Side-chain changes in a nanobody modelled against a Myxococcota HPt domain-containing protein

The target was an HPt domain-containing protein from Myxococcota, and the sequence used may represent one domain of it. The site addressed by the binder, a nanobody, combined helices and loops in which acidic and polar residues lay beside small hydrophobic ones. All structures and outcomes described here were computed, and none has been tested experimentally.

Target sequence: MSRERFIELMTPALIRFGQDLKSLLRIVEDPEIDDQSRVAAAGALMHVISSPGAIPGVRGVLRYLGDALVIRLVLRDVRKRSPQGFRKHLEESPEMLDPLSEELEAMRAYLGDRVDVLEKAVTKFPTLNHQGHQAAACVDNPESSTWLYDAVHEALIDEIDFDEEDVVRELKQIDQILAPLDSRVSR

Starting nanobody: QVQLQESGGGLVQPGGSLRLSCAASGRTISIYPMGWFRQAPGKGREFVASIYGSFDITDYTDSVKGRFTISRDNAKNTMYLQMNNLKPEDTATYYCARNDGSPFDNGPESYNHWGQGTQVTVSS

Structure prediction before any mutation:
Amino acid sequence: MSRERFIELMTPALIRFGQDLKSLLRIVEDPEIDDQSRVAAAGALMHVISSPGAIPGVRGVLRYLGDALVIRLVLRDVRKRSPQGFRKHLEESPEMLDPLSEELEAMRAYLGDRVDVLEKAVTKFPTLNHQGHQAAACVDNPESSTWLYDAVHEALIDEIDFDEEDVVRELKQIDQILAPLDSRVSR
Amino acid sequence: QVQLQESGGGLVQPGGSLRLSCAASGRTISIYPMGWFRQAPGKGREFVASIYGSFDITDYTDSVKGRFTISRDNAKNTMYLQMNNLKPEDTATYYCARNDGSPFDNGPESYNHWGQGTQVTVSS
Repeated sequence: MSRERFIELMTPALIRFGQDLKSLLRIVEDPEIDDQSRVAAAGALMHVISSPGAIPGVRGVLRYLGDALVIRLVLRDVRKRSPQGFRKHLEESPEMLDPLSEELEAMRAYLGDRVDVLEKAVTKFPTLNHQGHQAAACVDNPESSTWLYDAVHEALIDEIDFDEEDVVRELKQIDQILAPLDSRVSR
Repeated sequence: QVQLQESGGGLVQPGGSLRLSCAASGRTISIYPMGWFRQAPGKGREFVASIYGSFDITDYTDSVKGRFTISRDNAKNTMYLQMNNLKPEDTATYYCARNDGSPFDNGPESYNHWGQGTQVTVSS
């Protein structure tokens, strides 16, 4: 039940992953969103383009599943801190933001306390640095904000290319994420 | 140009309290990781406390845990250090600092913008 519901919600989320990155970039660029939420969104984008993923040891589509999950945690926090600004973005991208509450519920139901590993990773996003650009600077410094825009778009062209058949096939193996997450929670 | 200005230092008896403030230009306090450092005469700058992230993740050097509290008011672009139960060994010049280097850690090398400092003297 929880596994099947999680796969049901994550399948379209992964198929639209590139659109989620663009939506997050619009949040970074929106001065009506609070500064701390904009920095967290920039950190999430930097995490996607610079690291092996939020779930250690997984590859392929499942690696990007970890990224999709931490993005949802950031979006939850943006919604909490800047609800009016979030509503504007929801009206512009309803397919990507409308399911957020259901996705968060399904994530908690399937992963349980393992979500805490992802929550902890999200707390570090404001401190991320890649190629001389700090997440905080991506909100404040035009050189870093331009770099982030270009880096996200380059990743969308060169590295992030999912089709539905690959997503469906890989998510049949979704339980592979549980052991890596367990290794970070407590042993 | 980032400008940081500390205030609130002074002379206090052991067991007393002080609250330091760091006023910043722009939106520095709300965007960047921030820290407090201190320097006693003849010593290097020592990490005291740091604050960052959407929900104000904090860290402290062991000698001040439970006595000092770092906080910030993003609307006023101001960071604070509440110092309680002060001891003679807390005597130092206190600096606020902004981290915009890599990697983030509590070493002074990770901070590239500094205030001019405010003196705290704990003496009987």

Residues were numbered sequentially along each chain, not by an antibody scheme. In the starting nanobody's CDR1, R27 and S30 made polar contacts with target D35, while I31 and Y32 lay against target A136 and D140. CDR2 reached target Q36, R81 and T127, and N99 in CDR3 hydrogen-bonded to target Q134. Each step mutated the best nanobody so far, termed the template.

The first step, S30L+Y32W+P33H+N99H, was predicted to weaken binding greatly. Binder S30, Y32 and N99 had hydrogen-bonded to target D35, D140 and Q134, respectively. Leucine and tryptophan lack the original hydroxyls, so lost polar contacts were a plausible cause, although the variant could not be placed reliably on the target.

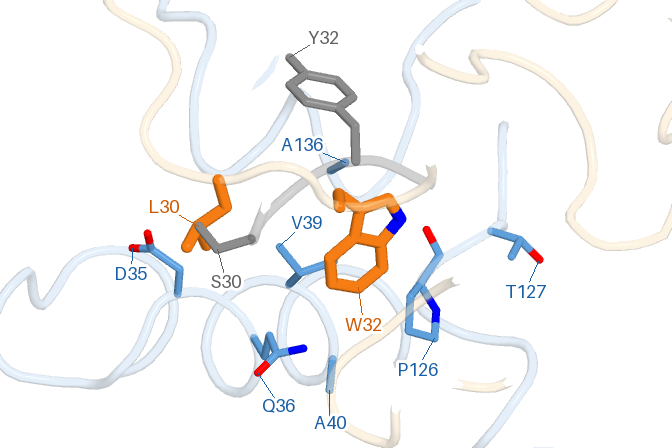
Y32W and S30L laid onto the template pose near target D35, V39 and A136, with old side chains gray, new ones orange and target residues blue. Here and below, any dashes link polar atoms that lie close in one sampled model; some don't hold up in repeat predictions, and the text doesn't count them.

Y32V+G53S was predicted to be strongly deleterious. Binder Y32 had rested on target Q134, A136, A137 and D140, and the G53 backbone had bonded to target Q36. No dependable pose emerged, but valine was probably too short to cover the surface occupied by tyrosine.

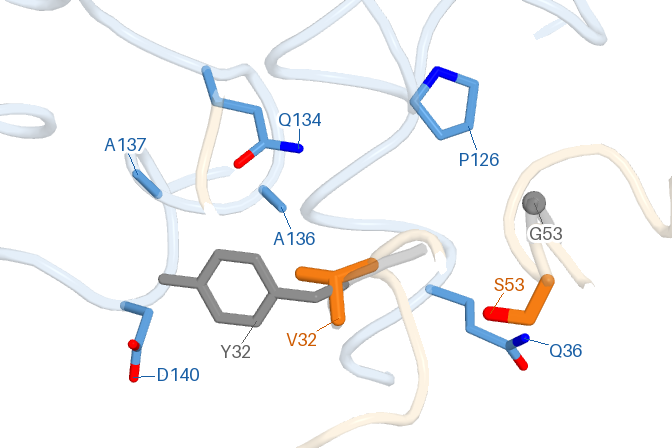
Y32V and G53S on the template pose, with target Q36, A136 and D140.

With Y52F+D100Y, predicted binding was much weaker. Binder Y52 had hydrogen-bonded to target K124 and leaned on T127, whereas D100 only grazed target Q134. Either the missing hydroxyl at 52 or the added bulk at 100 could have been responsible, and the uncertain model did not distinguish them.

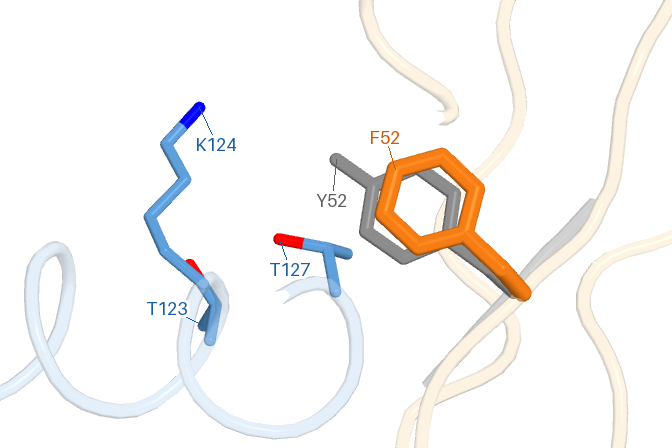
Y52F beside target T123, K124 and T127.

The fourth step, S30A+S54Q+D100S+F104N, was predicted to diminish binding, though less severely. It removed the S30 hydroxyl directed at target D35, lengthened the serine bonded to target Q36 and R81, and withdrew an aromatic ring from target T127. The new contacts could not be established.

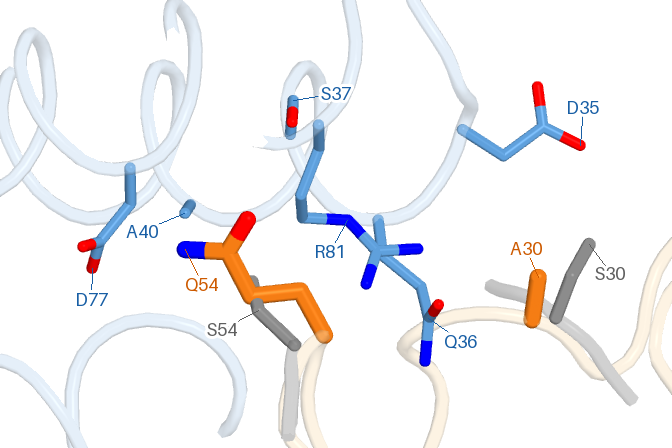
S54Q and S30A on the template pose, with target D35, Q36 and R81.

G53S+F55I was predicted to be beneficial and became the template. Binder F55 had lain against the charged target residues D77 and R81, whereas I55 met target P126, whose nonpolar ring suits an aliphatic side chain. Binder Y52 exchanged its hydrogen bond to target K124 for one to the backbone of P126, against which it also packed. S53 made no persistent contact, and the backbone bond to target Q36 passed to binder S54. This rearrangement of CDR2 apparently outweighed the contacts lost by I31 with target V39 and by Y32 with target Q134. Neither mutation was tested alone, but the tolerance of S53 here suggested that Y32V had been the main liability in the second step.

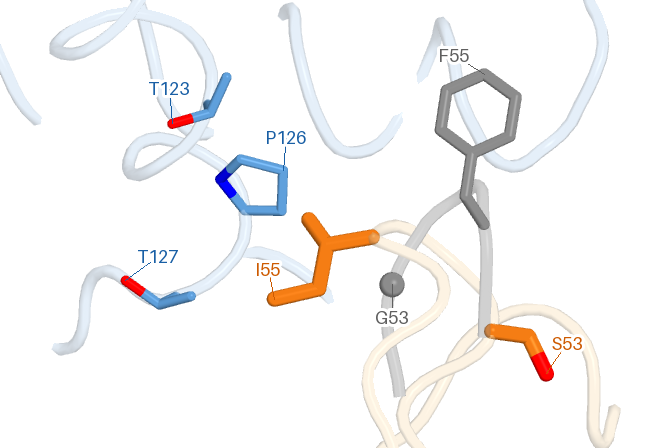
F55I and G53S, with the earlier binder laid onto the new pose near target T123, P126 and T127.

Predicted binding fell sharply with I31L+S53G+I55F+G101E. This step reversed both adopted mutations and reshaped binder I31, which had fitted against target D35, A136 and D140. It also replaced G101, whose backbone bonded to target N129 and Q134. Glycine permits close approach and unusual backbone angles, which glutamate may have prevented, but no reliable pose was available to show this.

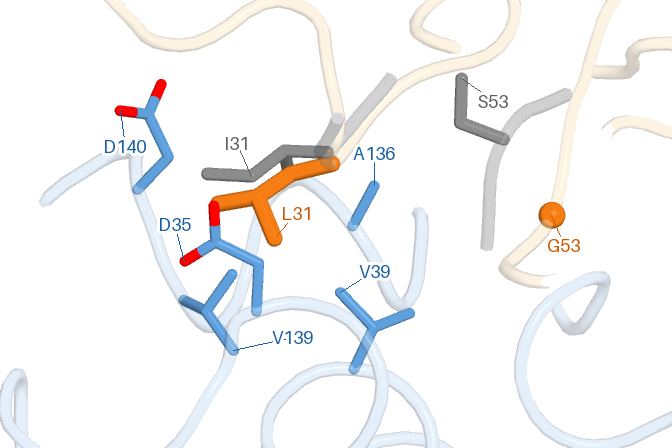
I31L and S53G on the template pose, with target D35, V39, A136 and D140.

G26K+R27L+T28H+S102G was predicted to be highly deleterious. The contacts did not explain this: binder residues 26 to 28 had no stable partner in this template, S102 only brushed target N129, and the variant's placement was uncertain.

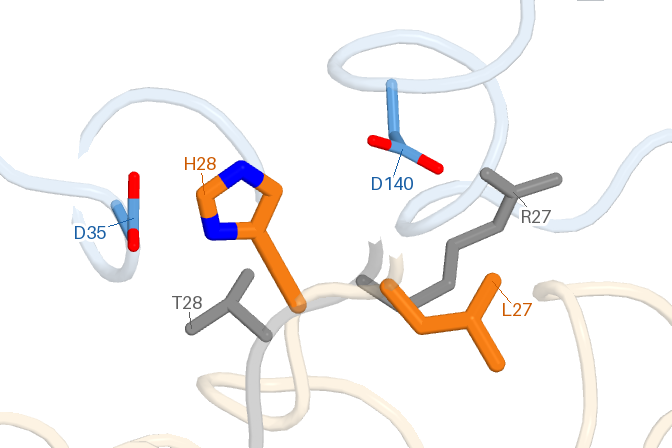
R27L and T28H on the template pose, with target D35 and D140.

The eighth step, Y32R+S54T, gave far weaker predicted binding. Arginine might have paired with target D140, but it would have removed the ring covering target A136 and A137. Threonine added a branch where binder S54 sat close to target Q36 and V39. Both explanations remained inferences, since the model found no convincing arrangement.

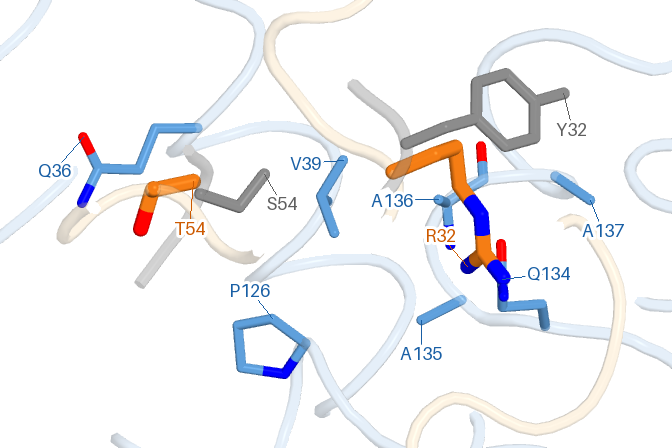
Y32R and S54T on the template pose, with target Q36, V39, A136 and A137.

S30T+Y32W+I55R+F104I was predicted to diminish binding greatly. Tryptophan kept an aromatic ring at binder position 32 but lacked the hydroxyl suited to target D140, and arginine put a charge where I55 had met target P126. The residues facing target D35 and T127 changed as well, and without a trustworthy pose the loss could not be apportioned.

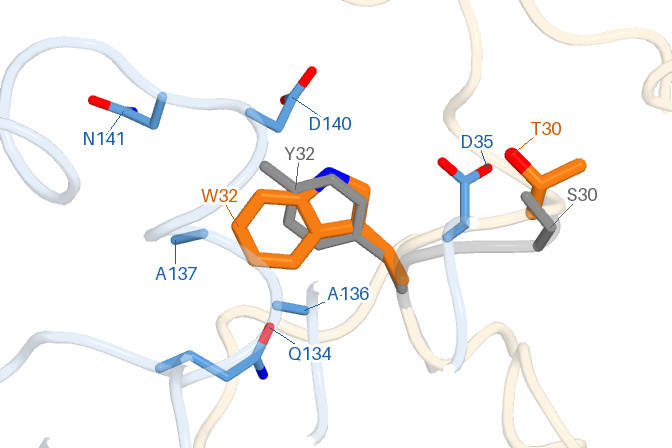
Y32W and S30T on the template pose, with target D35, A137 and D140.

S54A+I57K+S102N+F104G was predicted to strengthen binding, and all four mutations were carried forward. Binder A54 retained the backbone bond to target Q36 and the packing against V39, neither of which needed a hydroxyl. Since variants bearing glutamine or threonine here had fared worse, small size seemed to matter. G104 gave up the phenylalanine's contact with target T127, while binder P103 gained one with target Q134, perhaps because the loop could settle differently. Position 57 still had no lasting contact, and position 102 remained at the margin of target N129.

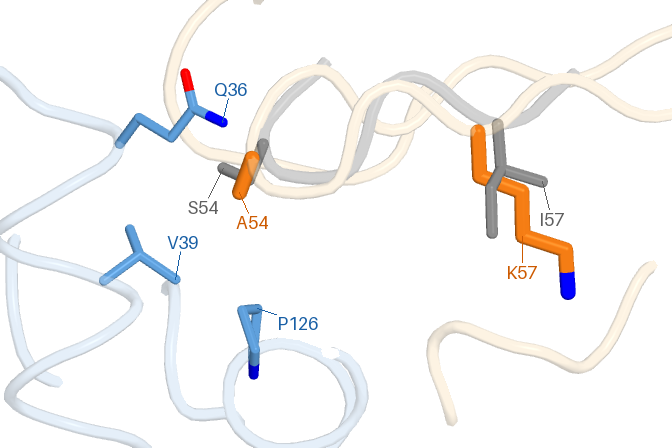
S54A and I57K, with target Q36, V39 and P126.

On the new template, Y52F+P103L was predicted to be strongly deleterious. Binder F52 still lay against target P126 and T127 but could not hydrogen-bond to the P126 backbone. L103 kept contact with target T127 and lost Q134, and binder N99 lost its backbone bond to that same glutamine. Both variants carrying Y52F had thus fared poorly, which implicated the hydroxyl, although the rigid proline may also have held CDR3 in position.

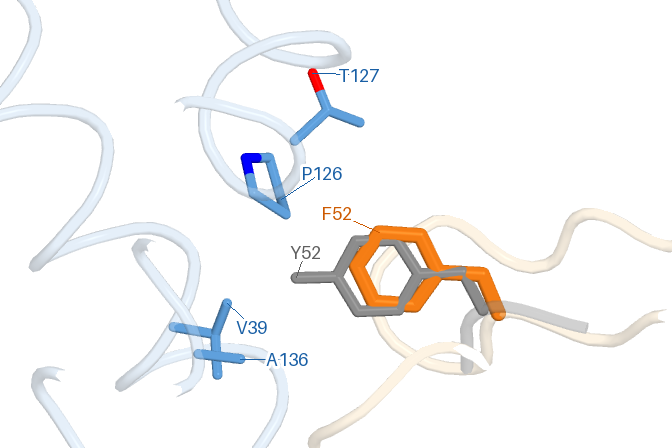
Y52F among target V39, P126, T127 and A136.

Predicted binding was much weaker after I55P+G101S. Both mutations restricted the backbone, one where binder I55 touched target P126 and the other where G101 bonded to target N129 and Q134. Distortion of either loop was plausible, but the complex was too uncertain to confirm it.

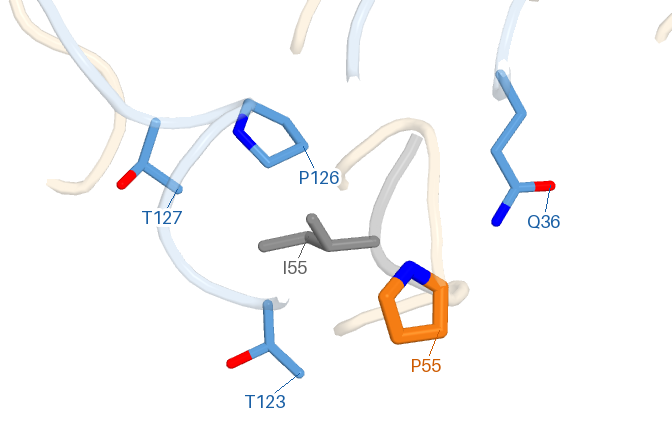
I55P on the template pose, with target Q36, T123, P126 and T127.

D100E+N112G was predicted to boost binding and was adopted into the template. The longer E100 lightly touched target N129 as well as Q134, binder position 112 had no stable contact before or after, and P103 lost its packing against target Q134. These small changes did not account for the gain.

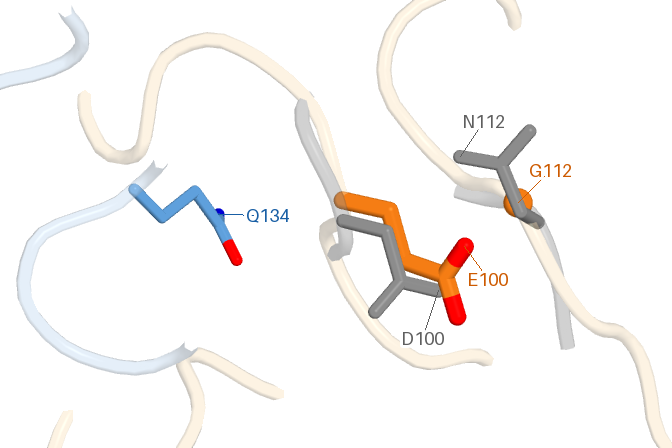
D100E and N112G, with target Q134.

Y32R+Y52I+A54T+G101Q caused a large drop in predicted binding. It removed the tyrosines bonded to target D140 and P126 and enlarged the two small residues whose backbones reached target Q36, N129 and Q134. No credible pose remained, probably because contacts in all three loops were disturbed together.

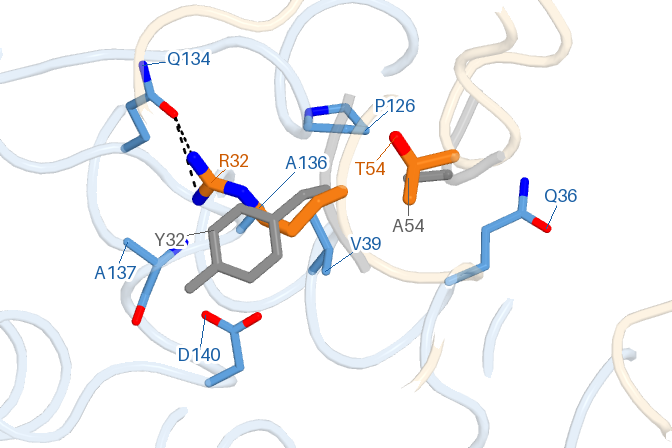
Y32R and A54T, with target Q36, V39, A136 and D140.

G107S+P108A was predicted to be neutral, and the template was retained. Neither binder position engaged the target consistently before or after mutation, in keeping with the lack of effect.

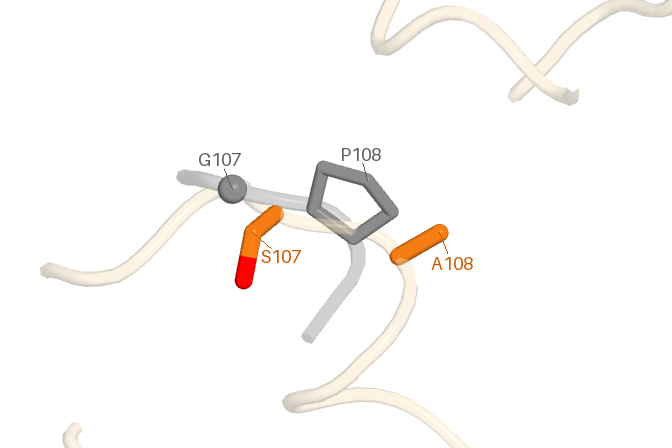
G107S and P108A, with no target residue near enough to be drawn.

The best design was therefore that of the thirteenth step, G53S+S54A+F55I+I57K+D100E+S102N+F104G+N112G. Its predicted binding was far stronger than that of the starting nanobody, although its interface was modelled with only moderate confidence.

Final nanobody: QVQLQESGGGLVQPGGSLRLSCAASGRTISIYPMGWFRQAPGKGREFVASIYSAIDKTDYTDSVKGRFTISRDNAKNTMYLQMNNLKPEDTATYYCARNEGNPGDNGPESYGHWGQGTQVTVSS

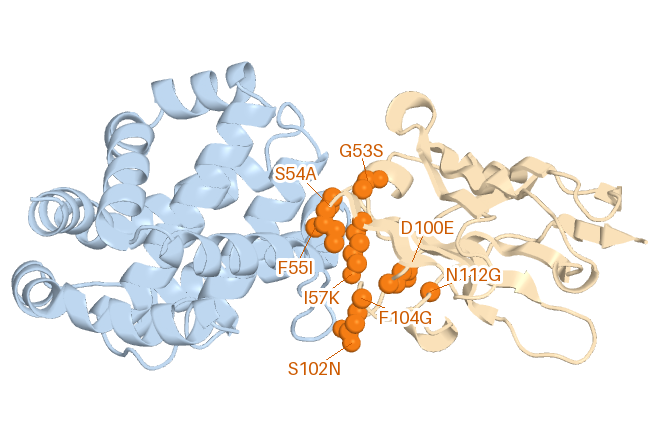
The whole final complex, with the target pale blue, the binder pale orange and side chains differing from the start as orange spheres.

Overall, the predictions favored a binder that engaged this target through all three loops. In CDR1, they favored a small hydrogen-bond donor at 30 for target D35, isoleucine at 31 against target A136, and tyrosine at 32 to cover target A136 and A137 while bonding to D140. Binder R27 formed a salt bridge with target D35 in the final model, but this was not present in every template, and it lay near the like charge of target R38. In CDR2, the preferred residues were tyrosine at 52 for the backbone and ring of target P126, a small residue at 54 beside target Q36 and V39, and an aliphatic one at 55, also against target P126. In CDR3, they were asparagine at 99 for target Q134, glycine at 101 for backbone bonds to target N129 and Q134, and proline at 103 against target T127. The predictions disfavored variants that replaced either tyrosine, enlarged position 54 or 101, or put arginine or proline at 55. Because every step combined mutations, these preferences were inferred from recurring outcomes and modelled contacts.